Side-chain swaps in a minibinder against a Flavobacteriaceae TPR domain protein

The binder covers a mostly helical surface of its target, a TPR domain protein from Flavobacteriaceae, where aliphatic and aromatic side chains lie among charged ones. It is an 88-residue minibinder that meets this surface with two helices.

Target sequence, possibly one domain of the protein: MKTKITLLLTLLFVGGANIGFAQQDEECMSKLSIFHEYVKSKNYDAAYEPWMAVRNKCPKFNNAIYIDGEKILEDKIDKLEGAAKLPFVNDLLKLWEERAEHFASKTPTGKYGAMACQLKYDNRDILNLDNAALYACYDEIYKADKDNFTNPQSLYTYFSLMVDLYDAKQKTAAELFNKYDDVVEKIEDEVKNTSEKLNTLIAKEDAGTELTKKERSV

Starting binder: MEEDDDYFRRIAYRRADRLRRRMRKEIIEEVMYVIVLIHIANWAIRKIFGKDDGGEGDKAARRFARRLKRGMKKVYEIIKALMKLARH

Here is the predicted structure of the unmutated complex.
């Protein structure tokens, strides 16, 4: 009697733990669907709580946590002024670090590193960051993953910081000239890459149009 | 029949529309790069290279001018591609 009751209670406990894991996965799936629909309709305020719940409990569940989380936190930041932004600026930086940890193959260092430096630059007053610290942020990322450091605004800001440091006597003329050549060459390479993509797309458009004309004439 | 022609026409339209959106995205990105190059050029010429007594500013300005001419040729090619898309 007691032995059979003990075995039954043990099986129920083990079964209950398994049901708990399945229920946790179902809860994260449901909450993800909820916050994703809110983000699609641009209702970022309603998305925040279910999004944070999935982020905290199921950080590896789906990259949508980081894609939608970026939009949710940017909306928070856009609606605030001054130091009130600081918690959400810091959380967005943390969110991109978590993305890099959990979805590394979808988080190129050059792209997301430059985005983090740009967020710091845009909020440099409330973060108390000087031009030397900001330049070092961009320069580290640029050297680590230049190929994925392609955003035009980030390339401009990176160069503008070198100029500011030169004006402040913290960089030499030689350093400025070398960085000018480096950044201009990088931008020229990106223009070439974009032109090649565009030429490929134009060729596809011409081929598609020709086939459509033949299909209509039959 | 005619219903089959309508089906294929809708598919072709959707593919063409998606392709044109991708083209517009690439055109905008390339224009952004050229705008950045122009801003860097104007800033560099005015502030850094116009004061070189040893001719170093003139050398840099000529090197930059050649790079700017390449960028302007790219802008022309972008405009030509956009005009081609507008004709279709």
């Amino acid at each position: 009697m007691k032995t059979k009751i003990t075995l039954l209670l043990t099986l129920l406990f083990v079964g209950g733990a398994n049901i708990g894991f399945a229920q946790q996965d179902e809860e994260c799936m449901s909450k993800l669907s909820i916050f994703h629909e809110y983000v699609k309709s641009k209702n970022y305020d309603a998305a925040y709580e279910p999004w944070m719940a999935v982020r905290n409990k199921c950080p590896k569940f789906n990259n949508a946590i980081y894609i939608d989380g970026e939009k949710i936190l940017e909306d928070k930041i856009d609606k605030l002024e001054g130091a009130a932004k600081l918690p959400f600026v810091n959380d967005l930086l943390k969110l991109w670090e978590e993305r890099a940890e959990h979805f590394a193959s979808k988080t190129p260092t050059g792209k997301y590193g430059a985005m983090a430096c740009q967020l710091k630059y845009d909020n440099r007053d409330i973060l108390n960051l000087d031009n030397a610290a900001l330049y070092a942020c961009y320069d580290e990322i640029y050297k680590a993953d230049k190929d994925n450091f392609t955003n035009p605004q980030s390339l401009y800001t990176y160069f503008s910081l070198m100029v500011d440091l030169y004006d402040a006597k913290q960089k030499t003329a030689a350093e400025l000239f070398n960085k000018y050549d480096d950044v201009v060459e990088k931008i020229e390479d990106e223009v070439k890459n974009t032109s090649e993509k565009l030429n490929t797309l134009i060729a596809k458009e011409d081929a598609g149009t020709e086939l459509t004309k033949k299909e209509r004439s039959v | 029949m005619e219903e089959d022609d309508d089906y294929f026409r809708r598919i072709a339209y959707r593919r063409a529309d998606r392709l044109r959106r991708r083209m517009r995205k690439e055109i905008i990105e390339e224009v952004m790069y050229v705008i950045v190059l122009i801003h860097i050029a104007n800033w560099a010429i005015r502030k850094i290279f116009g004061k070189d007594d040893g001719g170093e500013g003139d050398k840099a300005a000529r090197r930059f001018a050649r790079r700017l001419k390449r960028g302007m040729k790219k802008v022309y090619e972008i405009i030509k591609a956009l005009m081609k898309l507008a004709r279709h």

All structures and changes in binding described here are computed, and none has been checked by experiment. Each variant is made from, and compared with, the best design so far, called the template. Residues numbered up to 88 are the binder's, and those from 150 upward are the target's.

For Tyr33→Leu, in the first helix, the predicted binding verdict is unfavorable. The tyrosine lies against the target's Pro152, Ile187, Glu190 and Val191 and hydrogen-bonds to the backbone of Thr150. Leucine cannot make that bond, which may matter in this template, but the variant has no reliable bound model to confirm it.

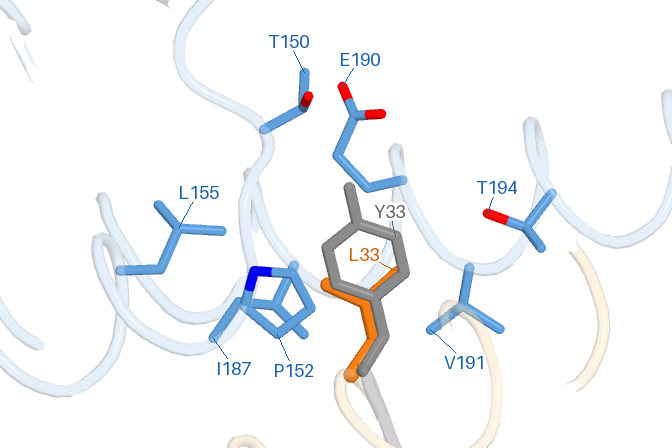
Tyr33→Leu, with the old side chain in gray, the new one in orange, and target residues including Thr150, Pro152 and Ile187 in blue. Only one of the repeated predictions is pictured each time, with dashes for its possible hydrogen bonds; the text goes by what most predictions agree on, which may be fewer bonds.

Against the target, Phe49→Thr with Phe64→Asn makes for an essentially unchanged binder in the prediction. Loop position 49 has no steady contact either way. In the second helix, Asn64 still touches the target's Tyr180 and adds a hydrogen bond to it, perhaps offsetting the lost ring. Neither swap is kept.

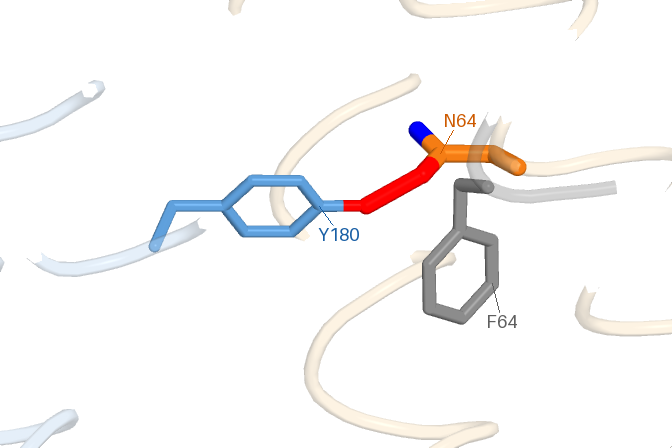
Phe64→Asn beside target Tyr180.

Computationally, the binder carrying Ile40→Asn binds less well than the template. The isoleucine, in the first helix, rests against the target's Phe159 and Tyr180. The variant cannot be placed with confidence, but a polar amide is probably a poor match for these rings.

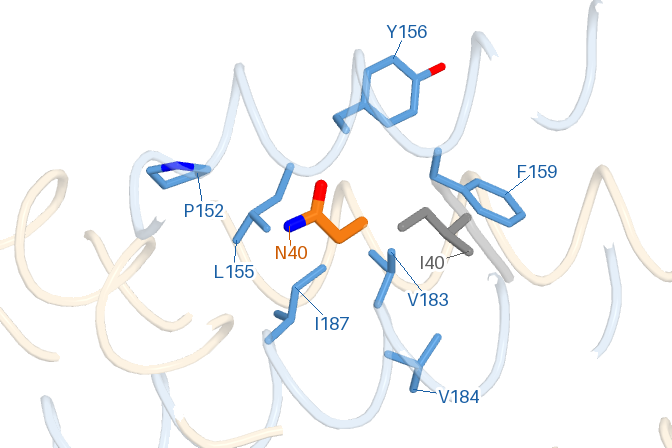
Ile40→Asn, overlaid on the template's pose, near target Tyr156, Phe159 and Val183.

Looking at Leu19→Phe, Glu26→Asp and Glu29→Asp together, the computed verdict is unfavorable. Along the first helix, Leu19 meets the target's Leu201, Lys204 and Glu205, Glu26 meets Lys197, and Glu29 has no steady partner. A bulkier ring or aspartate's weaker helix preference could be responsible, but the new contacts are too uncertain to tell.

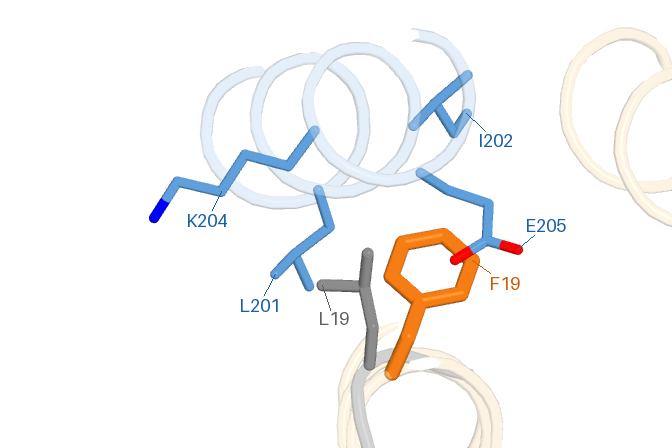
Leu19→Phe near target Leu201, Lys204 and Glu205.

Combining Arg9→Glu, Phe49→Tyr and Phe64→Tyr is expected to make a worse binder. The first swap removes a like charge near the target's Arg216, while the others add hydroxyls in the loop and on the ring facing Tyr180. No dependable complex emerges, so the cause stays open.

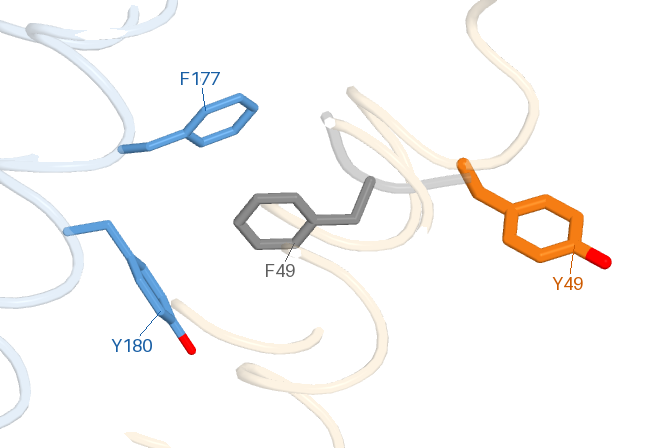
Phe49→Tyr with target Phe177 and Tyr180.

With Met32→Phe, Val36→Ala and Leu37→Arg, modelled binding compares unfavorably with the template's. The original first-helix residues together cover the target's Pro152, Tyr156, Val184 and Ile187. Trimming one side chain and charging another plausibly spoils this hydrophobic fit, though the variant's placement is uncertain and no swap is isolated.

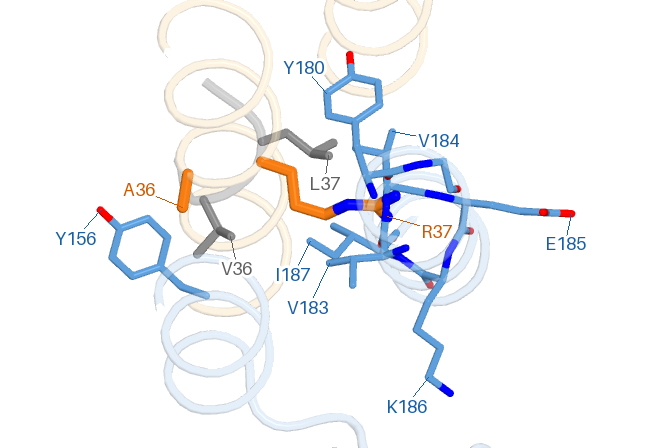
Val36→Ala and Leu37→Arg, overlaid on the template's pose, near target Tyr156, Val184 and Ile187.

For Trp43→Tyr, the predicted verdict is unfavorable. The tryptophan, late in the first helix, leans on the target's Phe159 and Val163. Tyrosine keeps a rigid ring and adds a hydroxyl that may suit these nonpolar partners poorly, although there is no trustworthy pose to inspect.

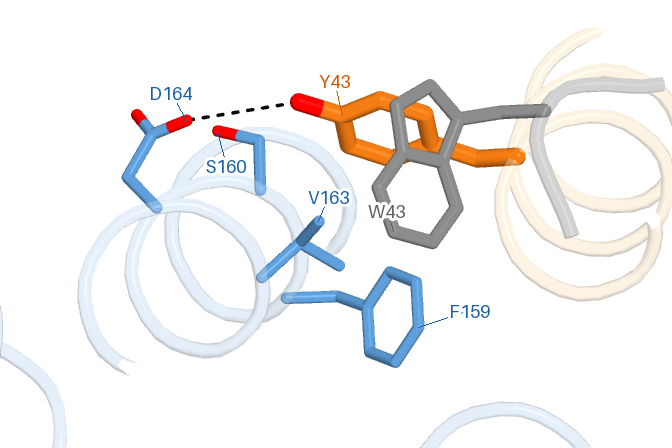
Trp43→Tyr near target Phe159, Ser160 and Val163.

Against the target, Trp43→Leu makes for a far better predicted binder. Leucine keeps the contact with Phe159 and trades Val163 for Tyr156 and Ser160. Nearby, the binder's Lys47 gains packing against Tyr166 and Leu176, and Lys51 hydrogen-bonds to Tyr166. A compact aliphatic side chain seems to let this end of the helix settle in a way neither ring allows. This variant becomes the template.

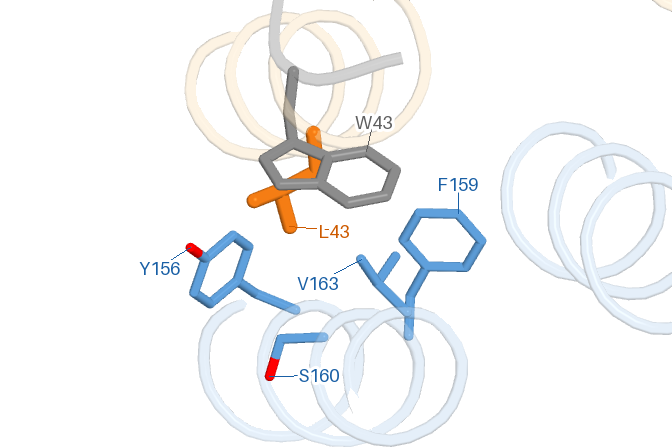
Trp43→Leu among target Tyr156, Phe159, Ser160 and Val163.

Computationally, the binder carrying Met23→Gln binds comparably to the template. This first-helix position keeps the target's Leu198 and Leu201, loses Ile202, and gains hydrogen bonds to Glu205 and the Leu201 backbone. The new bonds may just repay the cost of burying an amide. The template stays.

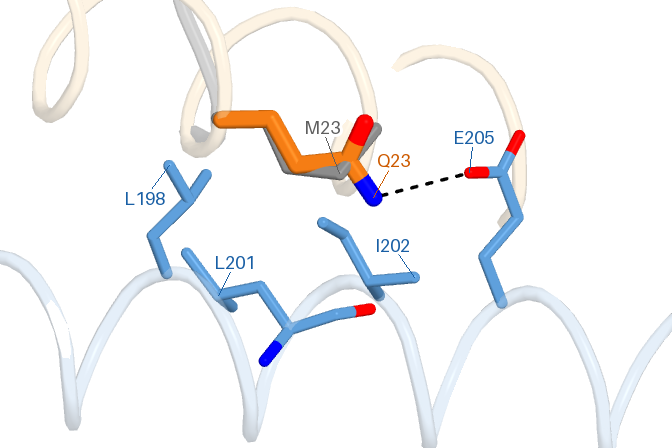
Met23→Gln near target Leu198, Leu201 and Glu205.

Looking at Met23→Gln joined by His39→Lys and Lys47→Arg, the predicted verdict is favorable. Gln23 makes the same hydrogen bonds while retaining the target's Ile202, which the binder's Leu85 now also touches. Lys39 lies on Tyr156 as histidine did. Arg47 preserves the salt bridge to Asp167 and extends its packing to Val163. Since Gln23 alone is neutral, the gain likely needs at least one of the other swaps. All three are carried forward.

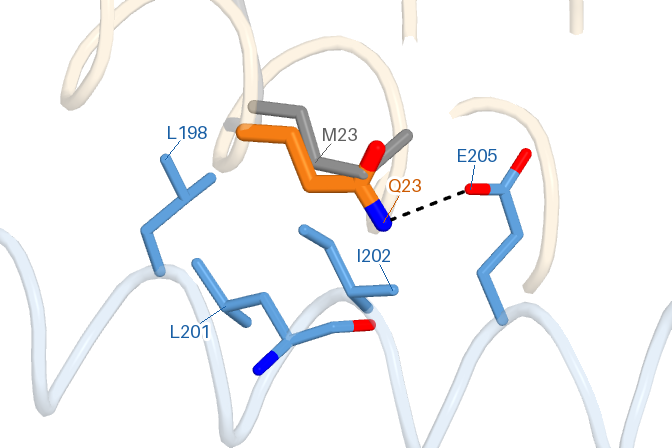
Met23→Gln with target Leu198, Leu201, Ile202 and Glu205.

Ala44→Met makes for a binder of about the same predicted strength. From the first helix, alanine touches only the target's Tyr180, whereas methionine also reaches Phe159, Leu176 and Phe177. The binder's Ile40 loses Tyr156, however, so the bulk may simply trade packing between sites. The swap is not kept.

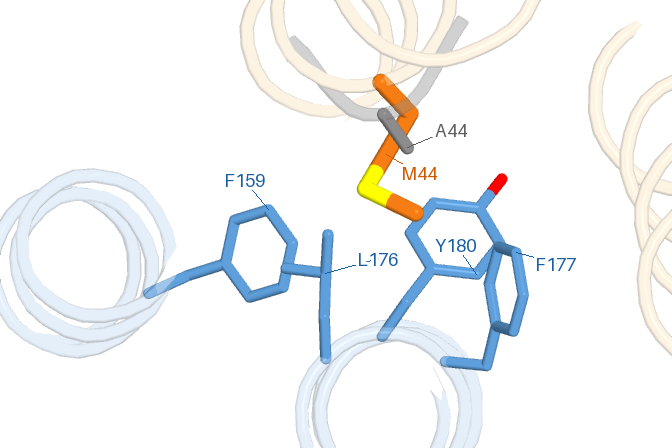
Ala44→Met among target Phe159, Leu176, Phe177 and Tyr180.

Made on the current template, Tyr33→Leu gives comparable computed binding. The bond to the target's Thr150 backbone goes, but leucine keeps tyrosine's other partners, and the binder's Glu29 picks up Pro152. The same swap hurts the starting design, so an interface improved elsewhere may depend less on this bond. Tyr33 stays.

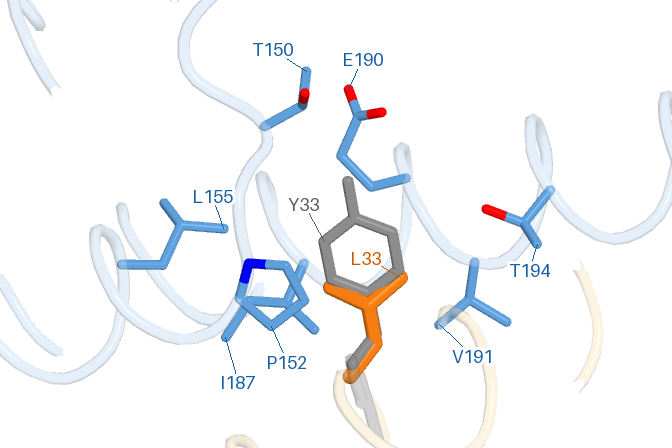
Tyr33→Leu near target Thr150, Pro152, Ile187 and Val191.

For Arg22→Gln, in the first helix, the modelled verdict is neutral. Glutamine still rests on the target's Leu201 and removes a positive charge close to Lys204. That relief apparently counts for little alone, and the template is unchanged.

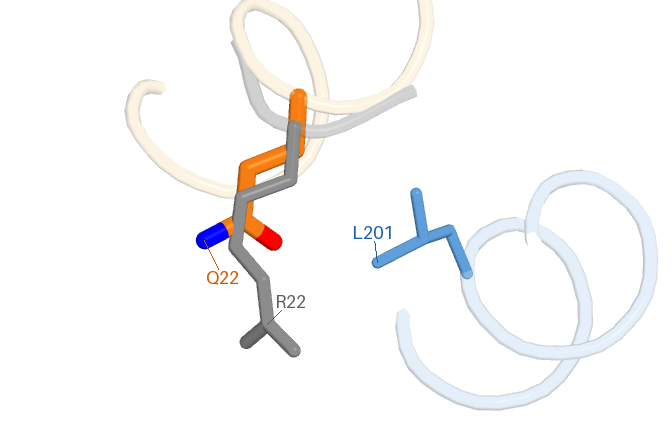
Arg22→Gln beside target Leu201.

Together, Arg9→Ser, Glu30→Ile and Lys39→Gly leave predicted binding much as it is. Position 9 has no steady contact before or after. Ile30 keeps the target's Thr194 but gives up Val191 and a hydrogen bond to Ser195. Gly39 only grazes Tyr156, while the binder's Ile40 gains Val183. These first-helix changes may cancel out, and none is kept.

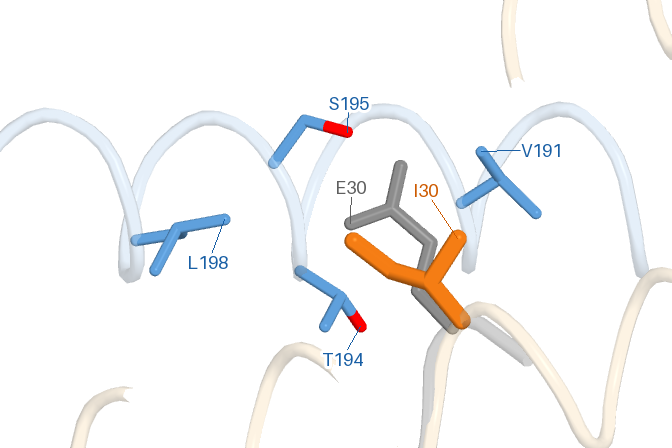
Glu30→Ile near target Val191, Thr194 and Ser195.

Computationally, the binder carrying Arg22→Gln and Glu30→Ile binds better than the template. Gln22 again avoids the like charge near the target's Lys204, and Ile30 touches only Thr194. Farther along, the binder's Ile40, Ala44 and Ile48 gain Val183, Phe159 and Leu176 respectively, while Val36, Leu43 and Arg47 lose Ile187, Phe159 and Leu176. This reshuffling does not clearly explain the gain. Either the swaps cooperate, or the previous variant's other changes, such as a helix-weakening glycine, mask a benefit of Ile30. Both enter the template.

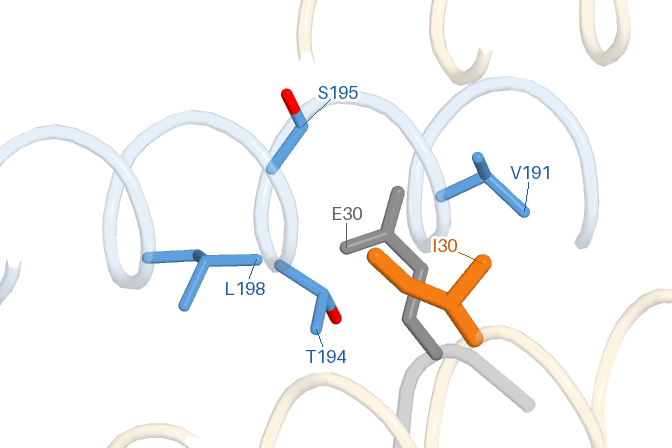
Glu30→Ile with target Val191, Thr194, Ser195 and Leu198.

Looking at Gly54→Glu, the predicted verdict is unfavorable. Neither residue at this loop position steadily touches the target, yet the interface shifts. Val36, Leu43 and Arg47 regain their lost partners, while Ile40, Ala41 and Ala44 lose the target's Val183, Tyr180 and Phe159 respectively. The effect looks indirect, perhaps because the loop needs glycine's backbone freedom.

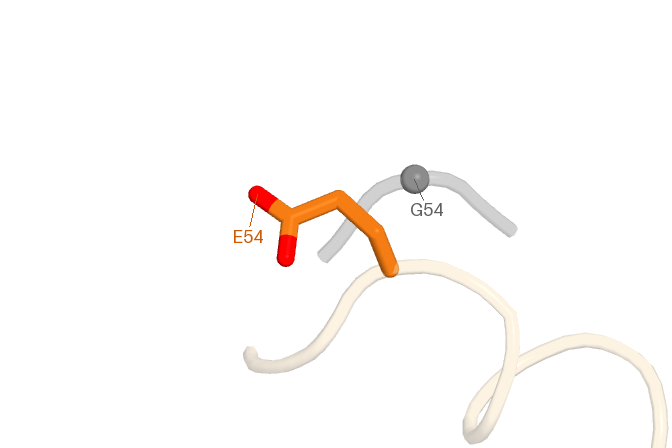
Gly54→Glu, with the template overlaid on the variant's pose and no target residue near enough to draw.

Against the target, Phe8→Arg, Arg20→Lys and Ala44→Met make for a worse predicted binder. Position 8 stays off the interface, and Lys20 retains the salt bridge to Glu205. Met44 adds Leu176 and Phe177, but the binder's Ile40 loses Tyr156 and Val183, and Ala41 loses Tyr180. Methionine may displace its neighbors, though it is neutral alone on an earlier template and cannot be singled out. None of the swaps is kept.

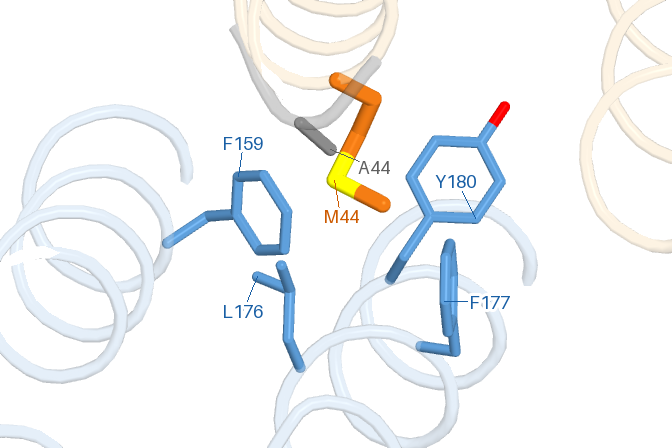
Ala44→Met with target Phe159, Leu176, Phe177 and Tyr180.

The best design overall carries Arg22→Gln, Met23→Gln, Glu30→Ile, His39→Lys, Trp43→Leu and Lys47→Arg. Its interface is confidently modelled, and it is predicted to bind far better than the starting binder.

Final binder: MEEDDDYFRRIAYRRADRLRRQQRKEIIEIVMYVIVLIKIANLAIRRIFGKDDGGEGDKAARRFARRLKRGMKKVYEIIKALMKLARH

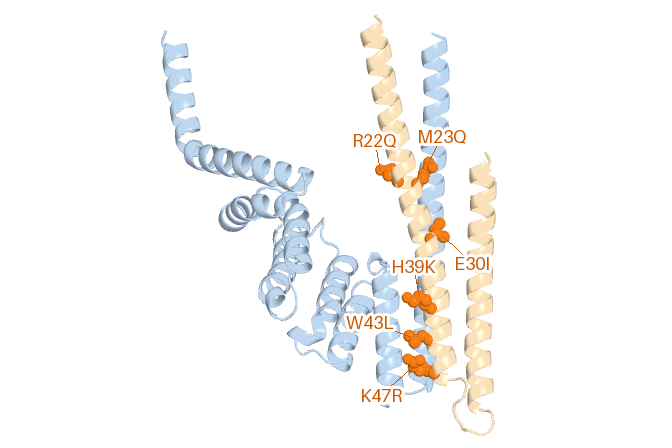
The whole final complex, with the target in pale blue, the binder in pale orange, and side chains that differ from the start as orange spheres.

The predictions favor a first helix with a largely nonpolar face, in which Tyr33, Val36, Leu37, Ile40, Leu43 and Ala44 cover the target's Pro152, Tyr156, Phe159, Val163, Tyr180, Val184 and Ile187. The clearest preference is for leucine over tryptophan or tyrosine at 43, while alanine is enough at 44. Toward the edges, the best model pairs binder arginines 20, 47 and 67 with the target's acidic residues, and the second helix lays Phe64 against Phe177 and Tyr180. Glutamines at 22 and 23, isoleucine at 30, lysine at 39 and arginine at 47 have support only in combinations. The predictions argue against a polar side chain at 40, against glutamate in place of loop Gly54 and, less certainly, against shrinking 36 while charging 37.